Student: The target is the Activator of Hsp90 ATPase homologue 1/2-like C-terminal domain-containing protein from Pseudomonadota.

Target sequence: MTQASAAHTSFVIERSFAAPPAAVFTAWSDLESKRQWSDCHAENTVEFSLDFRPLGRETHRVAHPEHGDQVVEKVFFDIRVDRRIVFGYDITVNGQRLSVSLVTVEFTPTSTGTRMIYTEQIAYLDGHHDLEQRIHGTGEGLDRLRLHVEAYRGVVQ

Starting minibinder: SEEKYKDFDKSFREAFGFNDSQLKILRKIYDYLKEKNVKDEGKIYFFLIMAFRDAGVPSNKEKLKKAFNILYYFAFN

All structures and outcomes here come from computation, not from experiment.

What does D40N/K43Q do to the binder?

Tutor: It is predicted to improve binding, and this mutant becomes the working design. The binder's D40, in a loop, and K43, in helix 3, only graze the target. N40 now hydrogen-bonds to target Q36, and Q43 to target H148, including its backbone. Neutral amides can both donate and accept hydrogen bonds, which may suit this polar patch, though neither replacement can be credited alone.

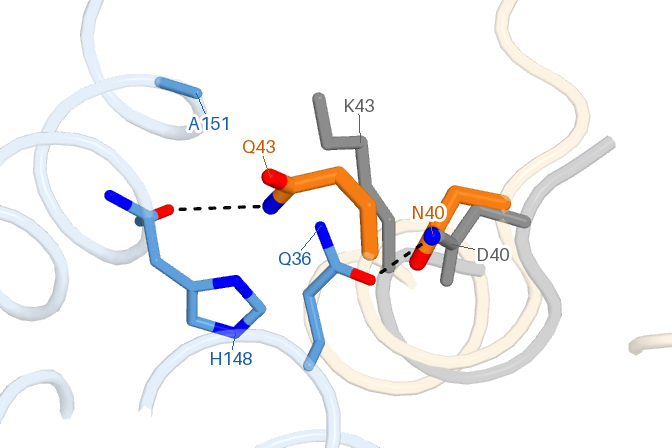
D40N/K43Q beside target Q36, H148 and A151, with old side chains gray, new ones orange and target residues blue. Throughout, dashed lines are the polar contacts of just the one model drawn; the text goes by what most predictions agree on, which may be fewer bonds.

Student: What about N40D/Q43R?

Tutor: Predicted affinity decreases. The hydrogen bonds to target Q36 and H148 disappear, and both charged side chains merely brush Q36. That supports a preference for the uncharged pair, which stays.

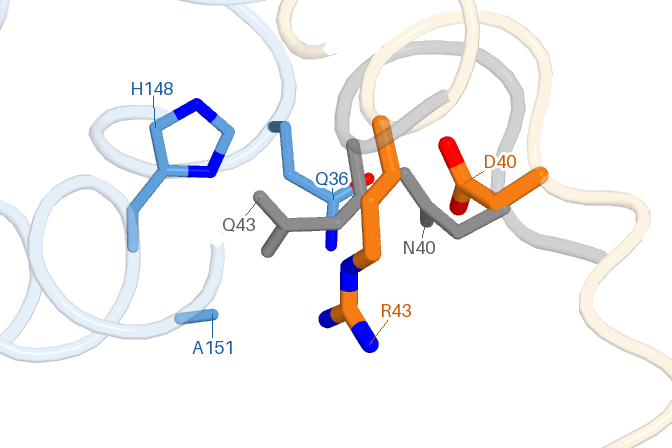
N40D/Q43R with target Q36, H148 and A151.

Student: And I70L?

Tutor: Predicted binding is essentially unchanged, so it is not kept. This position in helix 4 has no lasting target contact with either side chain.

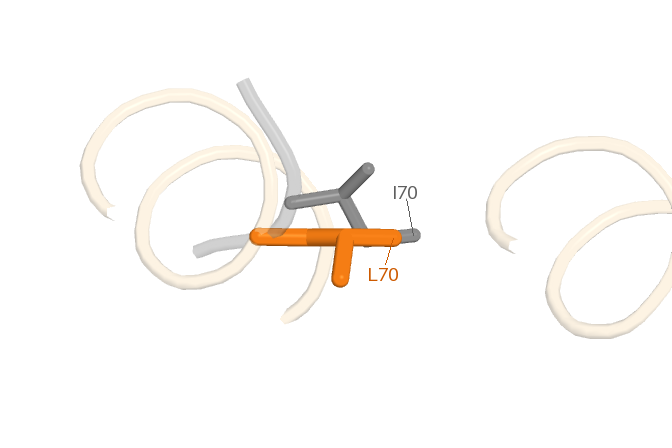
I70L, with no target residue close enough to draw.

Student: How does S21D/A55M fare?

Tutor: It comes out level in the prediction, and the working design stands. Binder positions 21, in helix 2, and 55, in helix 3, stay clear of the target before and after.

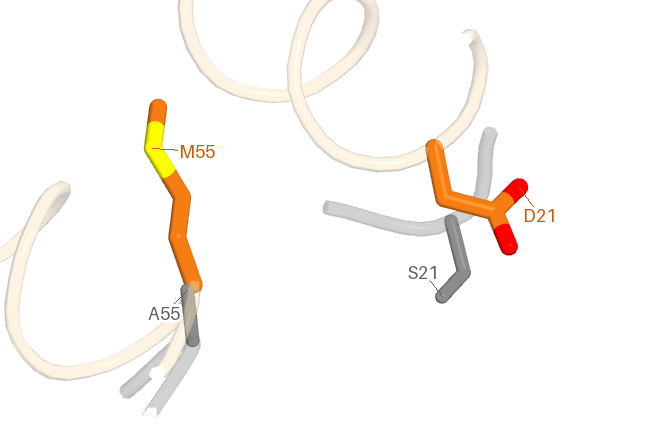
S21D/A55M, with no target residues nearby.

Student: What happens with N40L/R53F?

Tutor: The predicted effect is strongly negative. Leucine cannot make N40's hydrogen bond to target Q36. In helix 3, R53 gives up a salt bridge with target D82 and contact with A22, and the binder shifts, placing F53 against target A19, P20 and G113. The new nonpolar contacts apparently fail to make up for the polar ones.

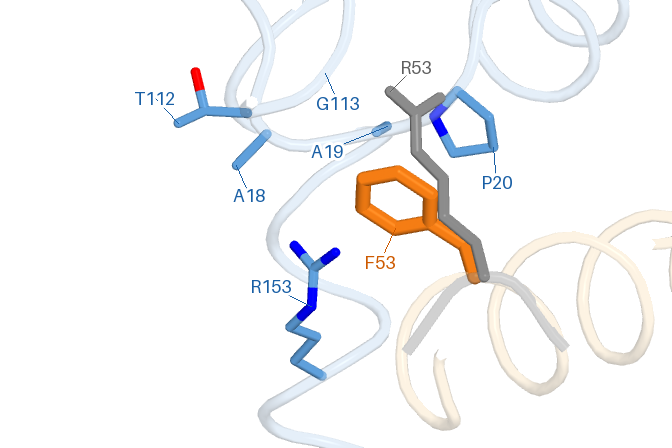
R53F near target A19, P20 and G113, with the old binder laid onto the new pose.

Student: What does M50F/A51F give?

Tutor: This mutant falls far behind in the prediction. M50, in helix 3, lies against target A23, T26 and Y152; F50 trades T26 for A22. F51, like the alanine, scarcely reaches target Y152. Two rigid rings may be hard to accommodate here, but the contacts alone don't explain so large a drop.

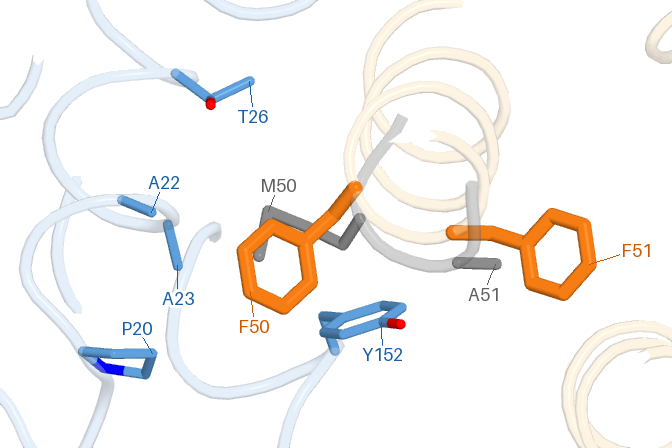
M50F/A51F among target P20, A22, A23, T26 and Y152.

Student: And G42N/Q43Y?

Tutor: Predicted affinity decreases sharply. N42 touches target Q36, which glycine hardly does, but the binder's N40 loses its hold on that residue. Y43 rests on target H148 without glutamine's hydrogen bonds. Added bulk at the start of helix 3 probably disturbs this polar cluster.

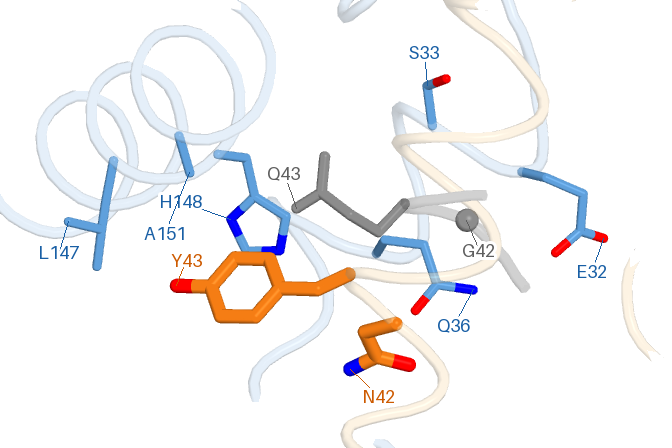
G42N/Q43Y near target E32, S33, Q36 and H148.

Student: What about Y32I/F47L?

Tutor: It is predicted to impair binding. The binder's Y32, in helix 2, and F47, in helix 3, both lean on target V155. I32 keeps that contact and adds G154, while L47 retains target A151 and Y152 but loses V155. The binder's N40 also lets go of target Q36. Aromatic rings may cover this hydrophobic surface better than smaller side chains.

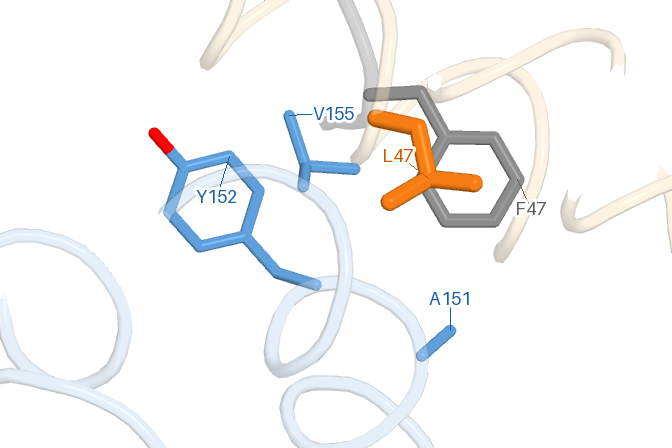
F47L beside target A151, Y152 and V155.

Student: How does K10S do?

Tutor: The predicted effect is neutral, and it is dropped. Neither residue at this helix 1 position engages the target.

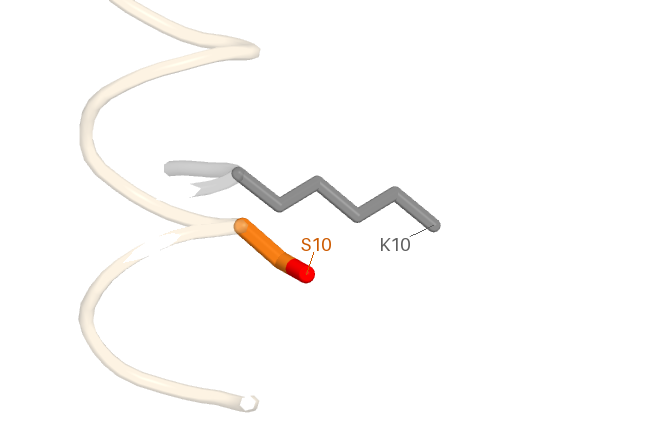
K10S, with no target residue in range.

Student: And Y32E/I49V?

Tutor: The mutant comes out behind in the prediction. E32 in the binder still touches target V155, but a carboxylate is a poor partner for valine. In helix 3, I49 spans target T26 and D30, whereas the shorter valine reaches only T26. Either change could be responsible.

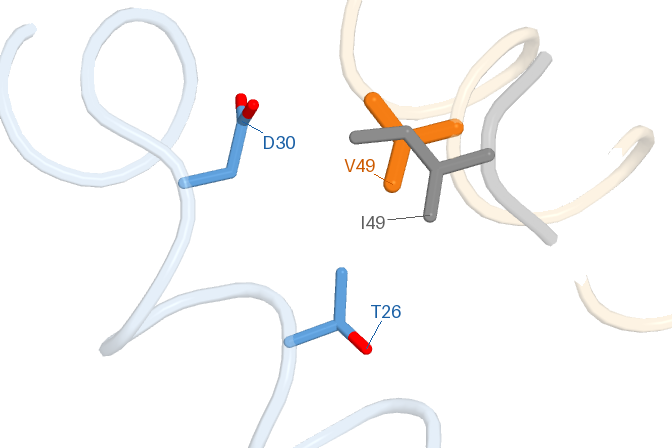
I49V with target T26 and D30.

Student: What does F46Q/I49H do?

Tutor: The predicted effect is severely negative, and the binder no longer has a reliable modelled placement. F46 sits centrally in helix 3, against target A23, T26, A27, S33, H148, V149 and Y152, with I49 alongside. Making both polar likely undermines the hydrophobic core of the interface.

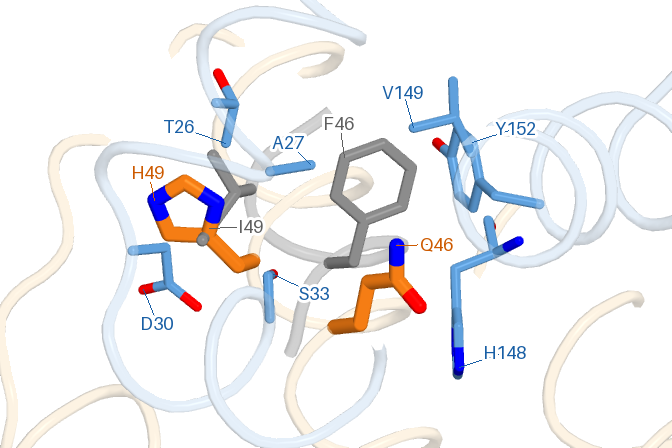
F46Q/I49H amid target T26, A27, D30, S33, H148, V149 and Y152.

Student: What about N69S?

Tutor: Predicted affinity holds steady, so the working design remains. Both asparagine and serine, in helix 4, lack any persistent target contact.

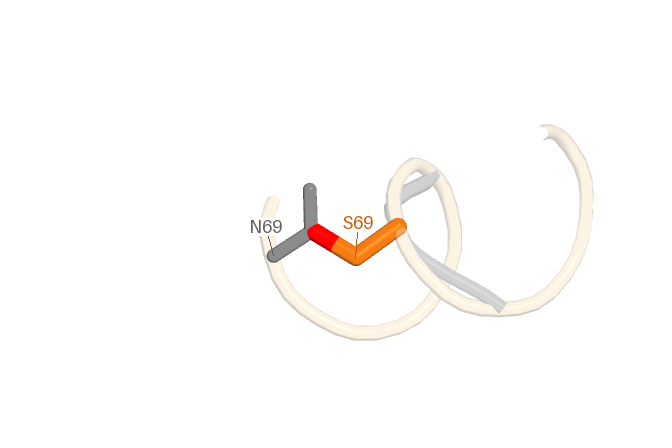
N69S, with no target residue near enough to show.

Student: And F46I/I70L?

Tutor: Predicted affinity increases, making this the working design. I46 keeps target A23, T26, A27 and V149 but leaves S33, H148 and Y152. The binder shifts, bringing its I25 and I29 onto target Y152. L70 remains away from the target, and I70L alone is neutral, so F46I is the likely cause. A smaller side chain that is still hydrophobic may let the helix settle better.

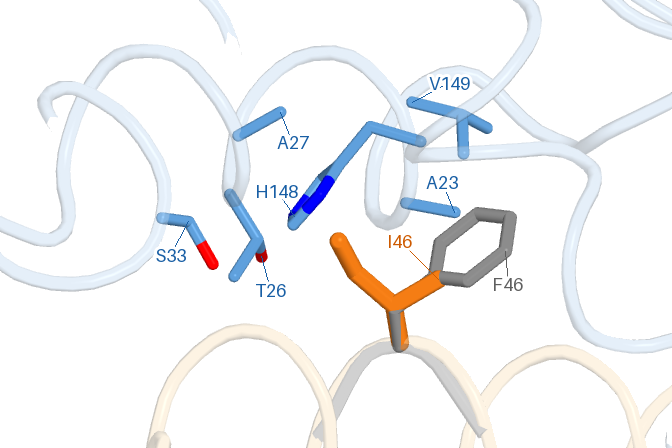
F46I near target A23, T26, A27 and V149, with the old binder superimposed on the new pose.

Student: How does I25D/I49V fare?

Tutor: It is predicted to impair binding. In helix 2, I25 touches target Y152 and V156; aspartate keeps only V156 and puts a charge beside it. V49 retains isoleucine's contacts in this pose, target A22 and A23, and adds P20. The aspartate is a plausible culprit, but both mutants containing I49V do worse, so the valine is not cleared.

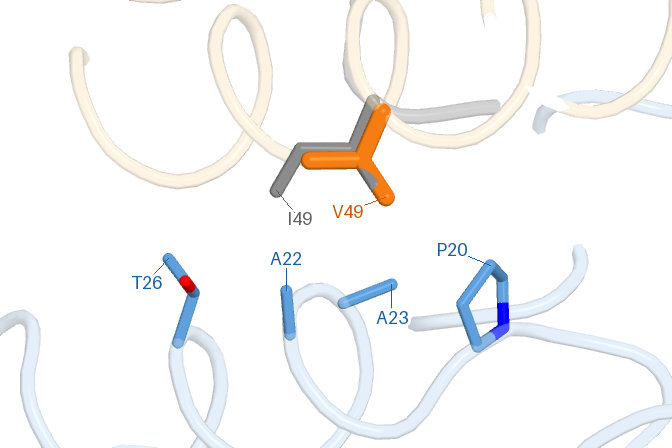
I49V beside target P20, A22, A23 and T26.

Student: What happens with N19T/N60D?

Tutor: The prediction shows no real change, and neither replacement is retained. Both lie in binder loops that stay off the target.

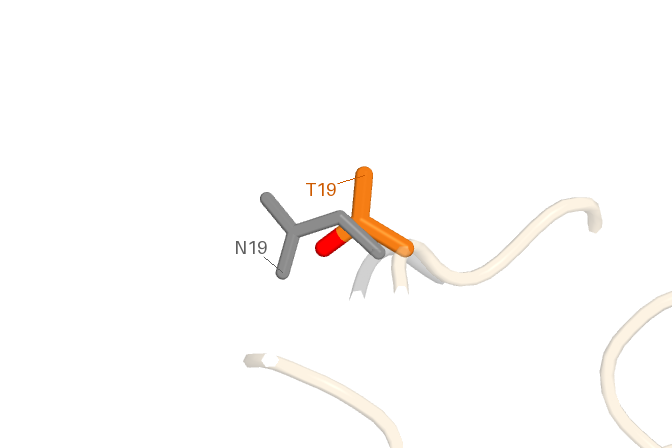
N19T, with no target residue close by.

Student: And G42L/R53D?

Tutor: Predicted affinity drops steeply. G42's backbone now hydrogen-bonds to target D30. Leucine substitutes side-chain contact with target T26 and D30, and the binder's N40 loses its hydrogen bonds to target E32 and S33. D53 touches target P20 as arginine does, but reverses the charge. Crowding at position 42 would fit both this mutant and G42N/Q43Y, though the charge may matter too.

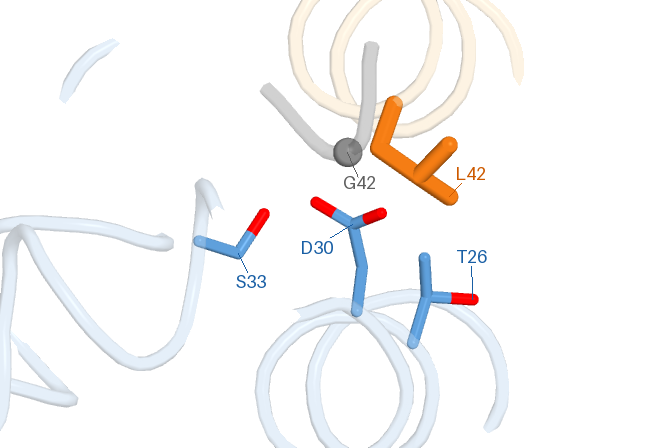
G42L against target T26, D30 and S33.

Student: What does S21D do by itself?

Tutor: Predicted binding stays about the same, and serine is kept. Position 21 still makes no sustained contact with the target.

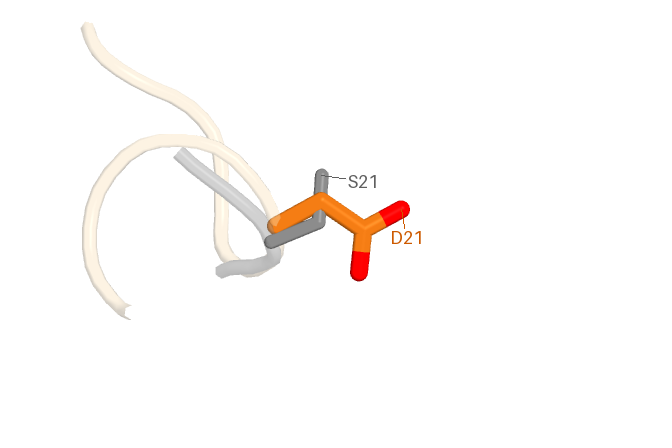
S21D, with no target residue within reach.

Student: What about Q43L?

Tutor: It ties with the working design in the prediction, so Q43 stays. Leucine loses the hydrogen bonds to target H148 but still rests against it, and the backbone hydrogen bond to target S33 survives. In this pose, then, a medium-sized uncharged side chain seems to be enough.

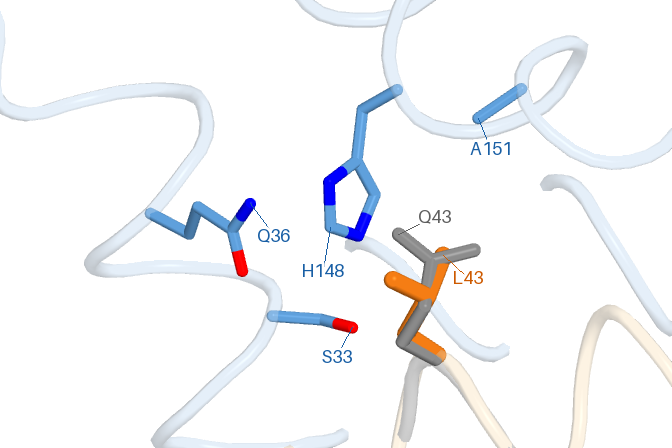
Q43L with target S33, Q36, H148 and A151.

Student: And A55M?

Tutor: The predicted effect is positive, and it joins the working design. Neither side chain has a lasting target contact, and the binder's I25 and I29 actually lose some of theirs, so the contacts don't explain the gain. Paired with S21D before the pose shift, this replacement makes no difference, so its benefit may depend on context.

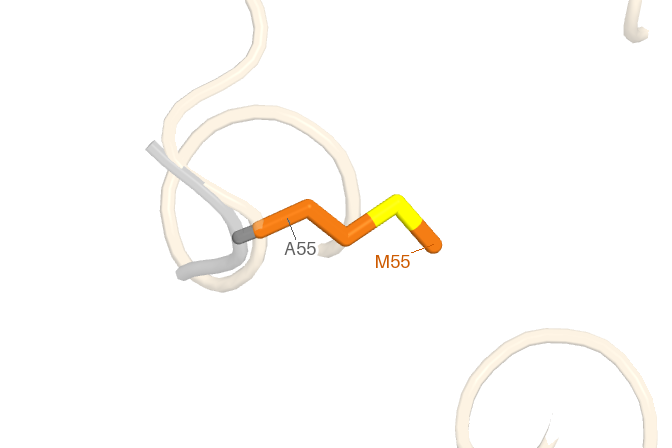
A55M, with no target residue close enough to appear.

Student: Which design is best overall?

Tutor: The one carrying D40N/K43Q/F46I/A55M/I70L. It comes out far ahead of the start in the prediction, with a confidently modelled interface.

Final sequence: SEEKYKDFDKSFREAFGFNDSQLKILRKIYDYLKEKNVKNEGQIYIFLIMAFRDMGVPSNKEKLKKAFNLLYYFAFN

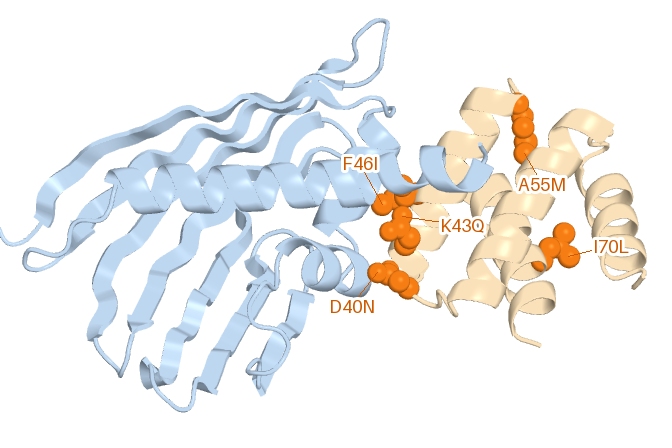
The whole final complex, with the target pale blue, the binder pale orange and side chains that differ from the start as orange spheres.

Student: What does this target want from a binder?

Tutor: The predictions favor a hydrophobic face on helix 3. Binder position 46 meets target A23, T26, A27 and V149, and isoleucine appears to suit it better than phenylalanine. Around it, F47 covers target A151, Y152 and V155, I49 meets A22 and A23, and M50 and a small A51 lie against Y152. From helix 2, the binder's K28, I29 and Y32 add contacts with target V156, Y152 and V155, respectively.

Polar contacts flank that core. At one end, the predictions favor N40 for hydrogen bonds to target E32, S33 and Q36, glycine at 42 for a close backbone approach to target D30, and glutamine or leucine at 43 against target H148. At the other, the binder's R53 touches target P20, while its D54, never varied, hydrogen-bonds to target Y152 and forms a salt bridge with R153.

The predictions disfavor polar residues at 46 and 49, charges at 40 and 43, acids at 25 and 32, side chains at 42, rings at 50 and 51, shrinking 47 or 49, and replacing R53. Each of those warnings comes from paired replacements, so the share of any single position remains uncertain.